# Designing a minibinder for a YokE-like PH domain protein

The starting design is a 67-residue minibinder that lays a strand and a helix against its target, a YokE-like PH domain-containing protein from Alkalicoccobacillus.

Target sequence: MNTFKEQVAPLGKTYLLVYSKHLETLQSLLDSDENILTIGAQSIKRNRIFAITESRLIIVTFDGKGKEHQIFEQDKIQNIRVKPKMLYYDVSFNYNEEKYNYFPEEGIKLFSPITGSEVHN

Starting design: SALEFFRNMPPSEARREAFEAARRLARASGGEVDDDDGEIEINVSSKEERIQLLQLIFVLMFYSPPQ

The two are predicted to dock like this:
Amino acid sequence: MNTFKEQVAPLGKTYLLVYSKHLETLQSLLDSDENILTIGAQSIKRNRIFAITESRLIIVTFDGKGKEHQIFEQDKIQNIRVKPKMLYYDVSFNYNEEKYNYFPEEGIKLFSPITGSEVHN
Amino acid sequence: SALEFFRNMPPSEARREAFEAARRLARASGGEVDDDDGEIEINVSSKEERIQLLQLIFVLMFYSPPQ
């Protein structure tokens, strides 16, 4: 089991600095024994980070009024639909009877959380 | 991890491969695939399969190779 710092380190120094407030919020949302399996960050607008954990999908967004976060229990995410488009894929799902429709406005860099093996001097 | 497999692909290829992997995952779990107009609904029944599916969706939506 790796520390939070080790789990988000693959974002790299620049993203760790830029998203430091998002990461503080993400850390506060995790249970003490919960691990980040995948972390992503928007590379252009810098307003969201995404984390997949063992049980949840967590999205942390700054929208100009303050921090917002959305937490989705993975076993309650339903009706995942994927529609191919010319340049991207549309993804939607239902959660608590609401539809969430998401597609990239810009690229997001994806990083595997490192369980200690890919970071070198 | 599943993301390591995609690291050496161009983004469009990685997304296509992730889409096909998600379809295979849904079929293997016994979920139904509704392929109307190329749109599919992907259903999986286990915790491990849901995590894998979400990781593949991240590739579909967001993958940018480390350049």

Below, target residues are labelled as such, and all others belong to the binder. The binder's second strand pairs with a target strand through backbone hydrogen bonds, I40 to target V82 and I42 to target I80, while E39 and E41 form salt bridges with target R81. The third helix sets L54, I57, F58, L60 and M61 against a largely hydrophobic surface that includes target F50, I52, Y89 and V91. F62 follows in a loop.

Every structure here, and every gain or loss, comes from computation rather than measurement. Each trial is built on and compared with the baseline, the best design so far, and its replacements are kept only if it ranks higher.

## Trial 1: E39D/M61N

E39D/M61N is predicted to be very harmful. The shorter D39 loses the salt bridge to target R81. M61 packs on target V91, Y102 and P104, whereas N61 turns to target Y89 and F103, hydrogen bonding to the Y89 backbone. That bond probably cannot repay the lost charge pair and hydrophobic packing.

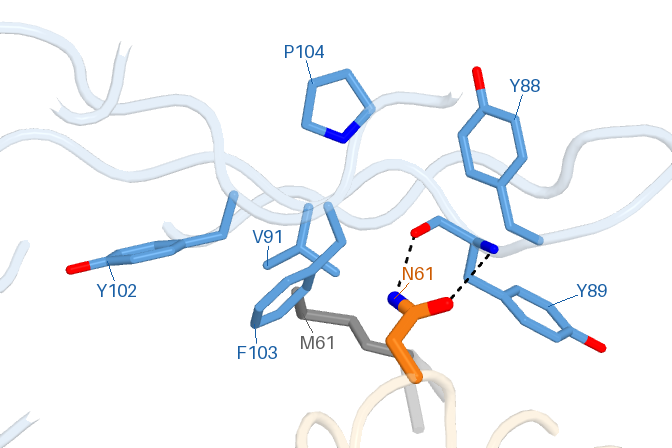
M61N near target Y89, V91, Y102 and P104, with the old side chain gray, the new one orange and target residues blue. Dashes in these pictures mark polar contacts in a single prediction; the description keeps to bonds found in a majority of the models.

## Trial 2: I40V/F62V

With I40V/F62V, the design ranks higher and becomes the baseline. V40 keeps the backbone bond to target V82. F62 touches target F50, Y102, I108 and L110, but V62 retains only F50. The binder shifts, and L60 gains target V91. A smaller side chain may let the helix settle better, though neither replacement is tested alone.

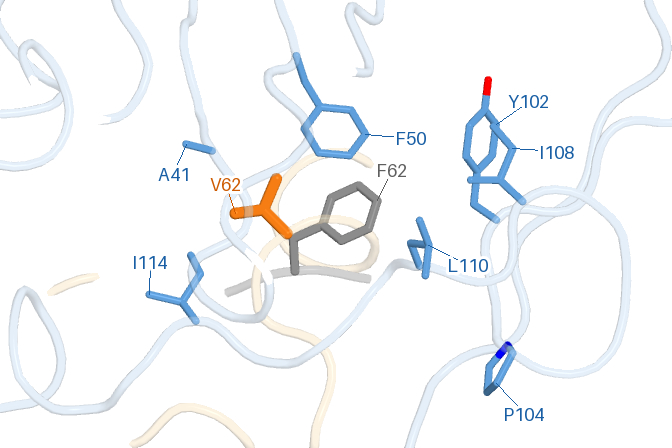
F62V beside target F50, Y102, I108 and L110.

## Trial 3: V40I/I42M

V40I/I42M is expected to give a stronger binder, and both replacements are carried forward. Position 40 returns to isoleucine with its backbone bond intact. M42 still pairs with target I80 and adds packing on target V82, plausibly because methionine reaches farther. Y63 also picks up target K109.

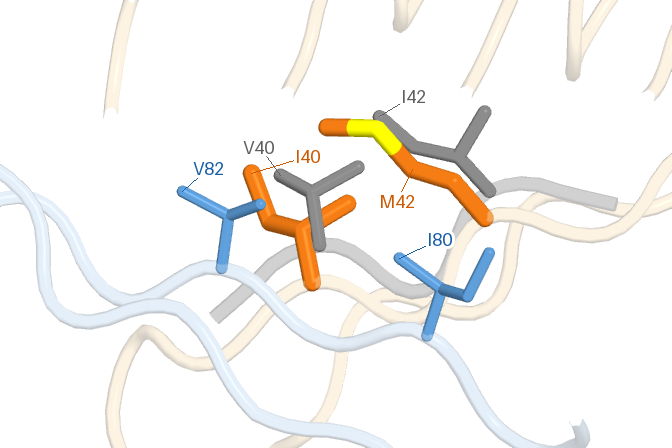
V40I/I42M alongside target I80 and V82.

## Trial 4: L54Y/F58V

L54Y/F58V ranks far lower. Y54 adds target I52 and I80 to leucine's contacts with target Q74 and I77, while V58 loses target G40. The binder moves, and the strand gives up packing between E39 and target R81, E41 and target N79, and M42 and target V82. Tyrosine may crowd its site, or valine, a poor helix former, may underfill the neighbouring one.

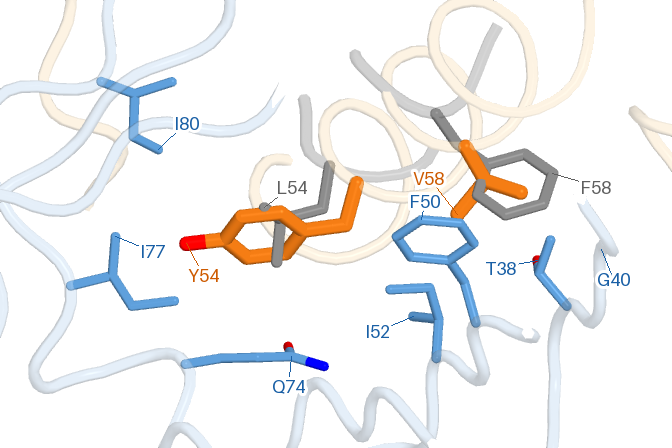
L54Y/F58V among target T38, F50, I52, Q74 and I77.

## Trial 5: R50L/Y63L

A much weaker binder is expected from R50L/Y63L. R50 lies against target Q74 and D75, but L50 keeps only Q74, and L63 loses tyrosine's contact with target K109. The binder shifts and sheds the same strand packing as in trial 4. Removing a positive charge beside the acidic target D75 may contribute.

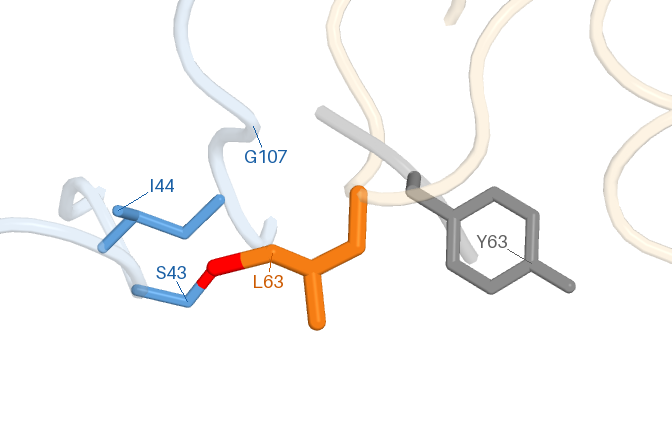
Y63L near target S43, I44 and G107, with the old binder laid onto the new pose.

## Trial 6: L3Y/I51L

The pair L3Y/I51L is predicted to do considerable harm. L3 packs on target T38, whereas Y3 finds no stable partner. L51 keeps target L37 but loses target E54. The binder moves and the strand packing loosens again, suggesting that side-chain shape matters even at these peripheral sites.

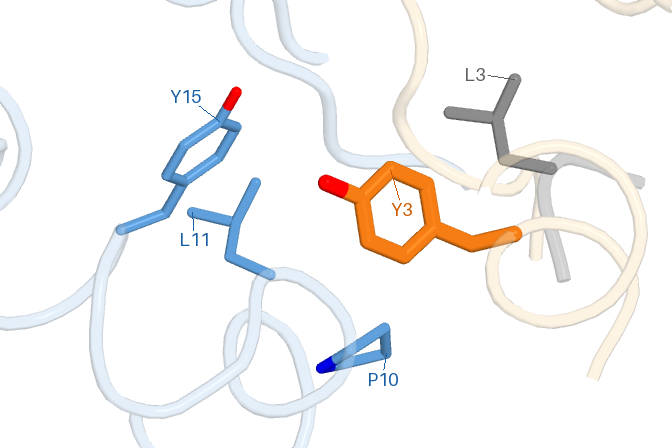
L3Y near target P10, L11 and Y15, with the old binder laid onto the new pose.

## Trial 7: F58L/S64P

F58L/S64P ranks higher and becomes the new baseline. L58 gives up target G40 but holds target T38, F50 and I52. Serine at 64 has no lasting contact, whereas proline packs on target Y15 and may stiffen the loop. As the binder shifts, Y63 leaves target K109 for target P104 and E105 and a backbone bond with target A41. Valine at 58 touches the same residues in trial 4, so contacts there cannot alone explain the gain.

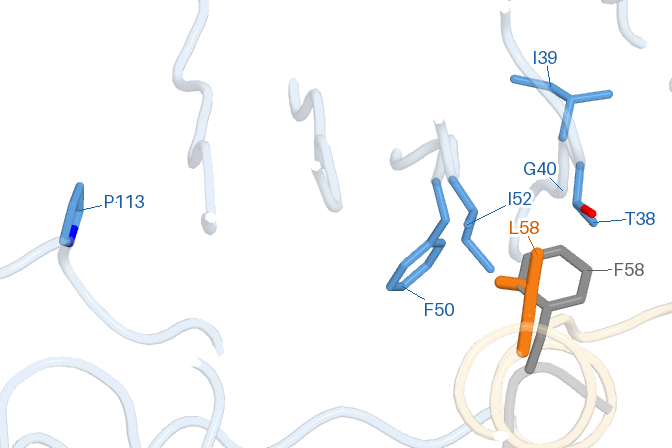
F58L against target T38, G40, F50 and I52.

## Trial 8: K47E/V59I

K47E/V59I is expected to make a far weaker binder. Position 47 only grazes target E54 before and after, and neither residue at 59 holds a contact. E39, E41 and M42 lose strand packing. Repulsion between E47 and target E54 is possible, but direct contacts leave the size of the drop unexplained.

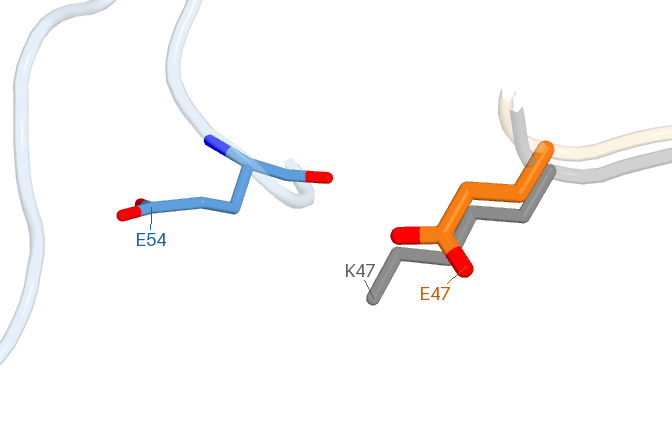
K47E near target E54.

## Trial 9: Q55E/M61L

The design carrying Q55E/M61L ranks lower. E55 keeps the hydrogen bond to target T38 and the packing on target I52. L61 retains methionine's contacts and adds target F103 and P104, yet I57 loses target I80 and M42 loses target V82. A charge beside hydrophobic target I52, or a branched side chain at 61, may fit less comfortably.

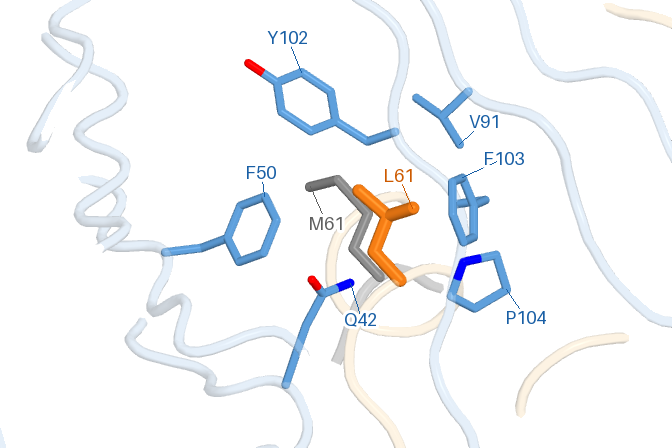
M61L among target F50, V91, Y102, F103 and P104.

## Trial 10: V59I/Y63G

V59I/Y63G is predicted to be harmful. Both new residues merely brush target L110. G63 loses tyrosine's packing on target P104 and E105, along with the backbone bond to target A41. The binder shifts and R15 leaves target Y89. Glycine's flexibility probably weakens the loop's hold.

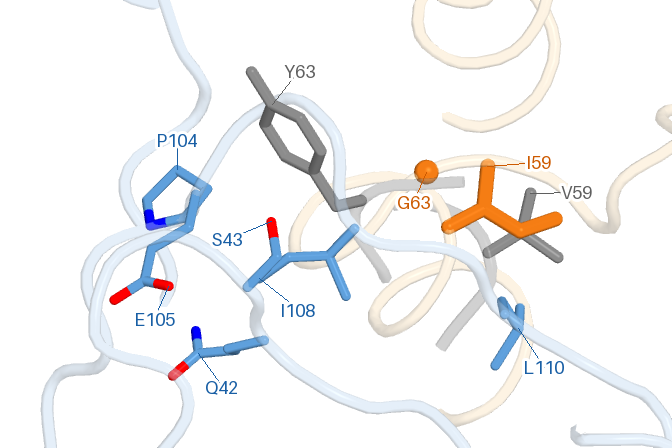
V59I/Y63G near target P104, E105 and L110.

## Trial 11: R23K/K47E

R23K/K47E ranks below the baseline. Position 23 stays clear of the target, and 47 remains at the fringe of target E54. The binder moves, and E41 loses its hydrogen bond to target N79. Both trials containing K47E rank lower, which fits charge repulsion without proving it.

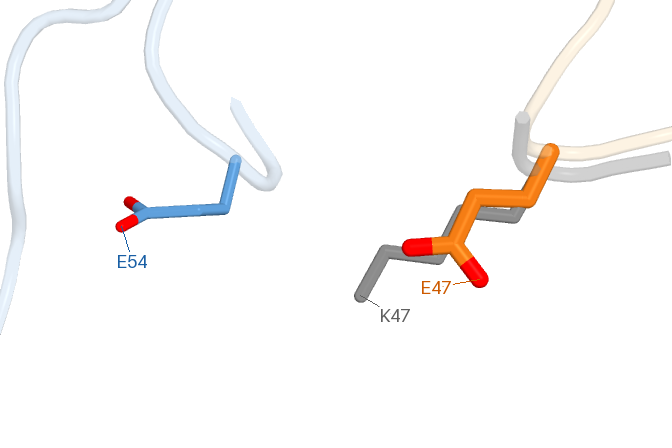
K47E beside target E54.

## Trial 12: P64W/Q67N

P64W/Q67N is expected to yield a weaker binder. W64 loses proline's packing on target Y15 and finds no substitute, while N67 drops a faint contact with target P10 and L11. A compact, rigid residue seems to suit this loop better than a bulky one.

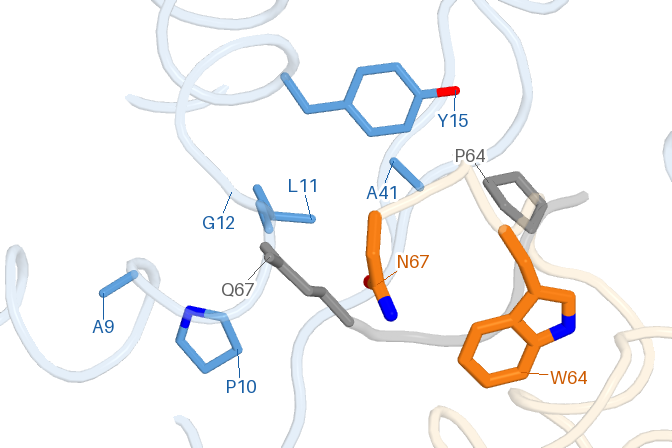
P64W/Q67N near target P10, L11 and Y15.

## Trial 13: G38V/L60F

With G38V/L60F, the design ranks much lower. G38 skims target V82, K83 and P84, but V38 makes no consistent contact. F60 touches the same target V82, Y89 and V91 as leucine, while the binder shifts and Y63 loses target E105. Added bulk at either position may be responsible.

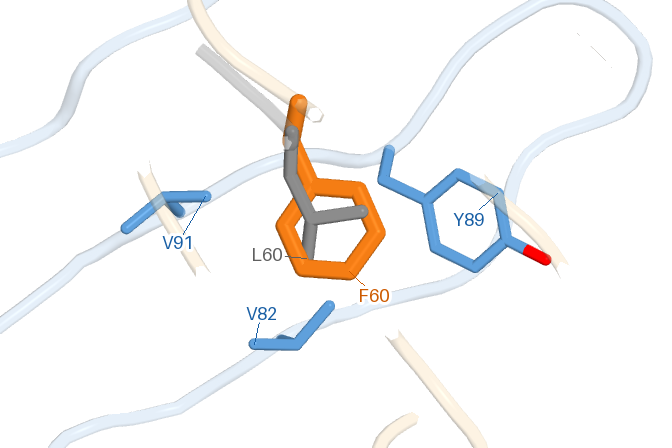
L60F against target V82, Y89 and V91.

## Trial 14: D37E/I57L

Though conservative, D37E/I57L is predicted to be harmful. D37 forms a salt bridge with target K83, whereas the longer E37 only brushes target P84. L57 keeps target V91 but loses target I80. Preserving charge and hydrophobicity appears insufficient when the geometry changes.

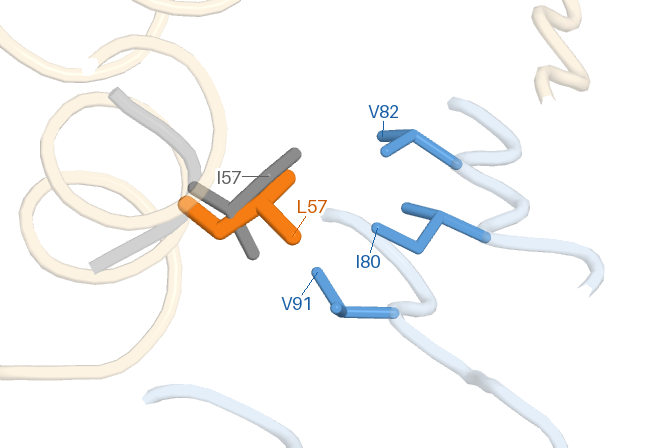
I57L near target I80, V82 and V91.

## Trial 15: L54N/Y63R

L54N/Y63R ranks far lower. The binder cannot be placed reliably, so its new contacts are unknown. The replacements remove leucine from target Q74 and I77 and an aromatic ring from target P104 and E105. Polar substitutes probably serve these packing roles poorly.

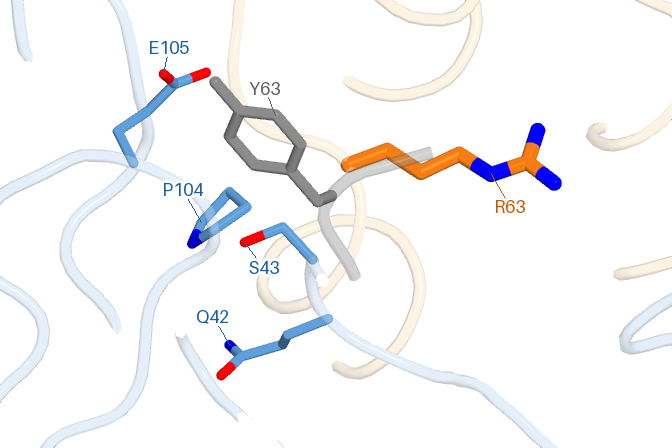
Y63R near target Q42, S43, P104 and E105, with the variant laid onto the earlier design's pose.

## Trial 16: G38F/Q67I

A weaker binder is expected with G38F/Q67I. I67 turns a faint contact into packing on target P10. F38 packs on target V82 and takes over the backbone bond from I40, while E39 moves from target K83 to target N79. The strand appears to slip out of its original register, which may outweigh the added packing.

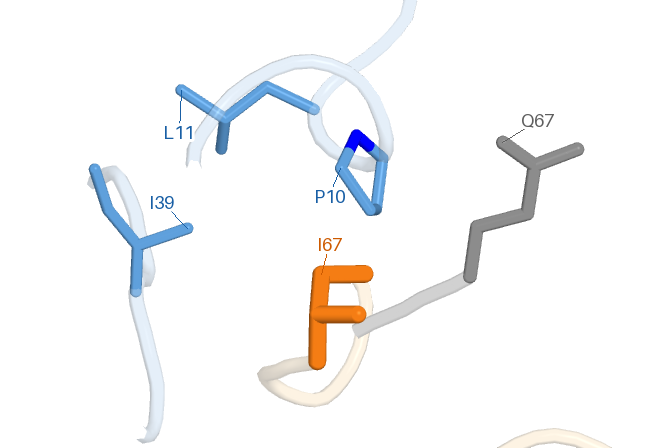
Q67I near target P10, L11 and I39, with the old binder laid onto the new pose.

## Trial 17: R50L/M61D

R50L/M61D is predicted to be severely harmful. No dependable binding pose emerges. L50 cannot supply arginine's side-chain hydrogen bonding near target Q74, and D61 puts a charge where methionine packs on target F50, V91 and Y102. Burying that charge would probably be costly, although R50L also features in the large drop of trial 5.

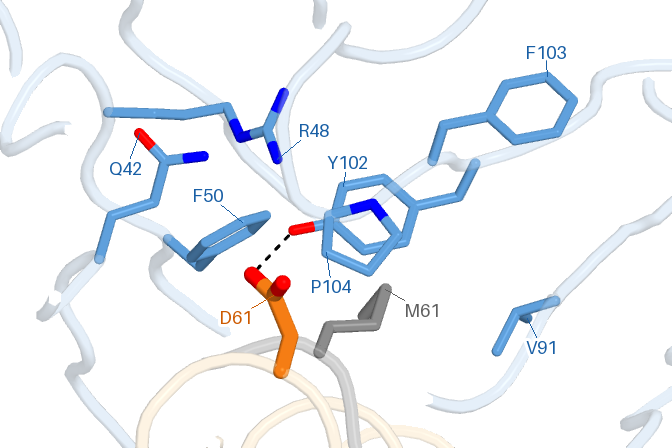
M61D among target F50, V91, Y102 and P104.

## What this target wants from a binder

The best design is that of trial 7, which carries I42M/F58L/F62V/S64P. It ranks far higher than the start, and its interface is predicted with confidence.

Final design: SALEFFRNMPPSEARREAFEAARRLARASGGEVDDDDGEIEMNVSSKEERIQLLQLILVLMVYPPPQ

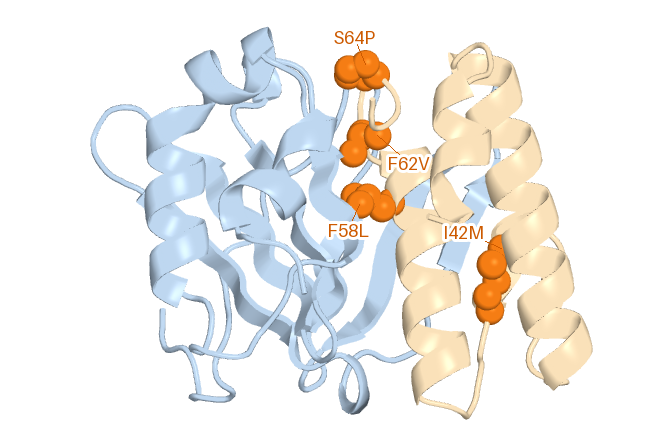
The final complex, with the target pale blue, the binder pale orange and side chains that differ from the start as orange spheres.

Because replacements come in pairs, preferences at single positions are inferences. The predictions favor a strand held in register, with I40 and M42 bonded to the backbone of target V82 and I80. Glycine at 38 and acids of the existing lengths go with it: D37 for target K83, and E39 and E41 beside target R81.

On the helix, they favor medium-sized hydrophobic side chains: L54 on target I77, I57 on target I80 and V91, L58 on target F50 and I52, L60 on target V82 and Y89, and flexible M61 on target V91 and Y102. Polar R50 and Q55 supply hydrogen bonds to target Q74 and T38. The following loop does best with a small V62, an aromatic Y63 on target P104 and a rigid P64 on target Y15.

The predictions argue against polar residues at 54 or 61, added bulk at 38, 54 or 60, an acid at 47, and giving up R50 or Y63. Extra local contacts are no guarantee of a better design, and many lower-ranking variants lose packing along the paired strand even when their replacements lie elsewhere.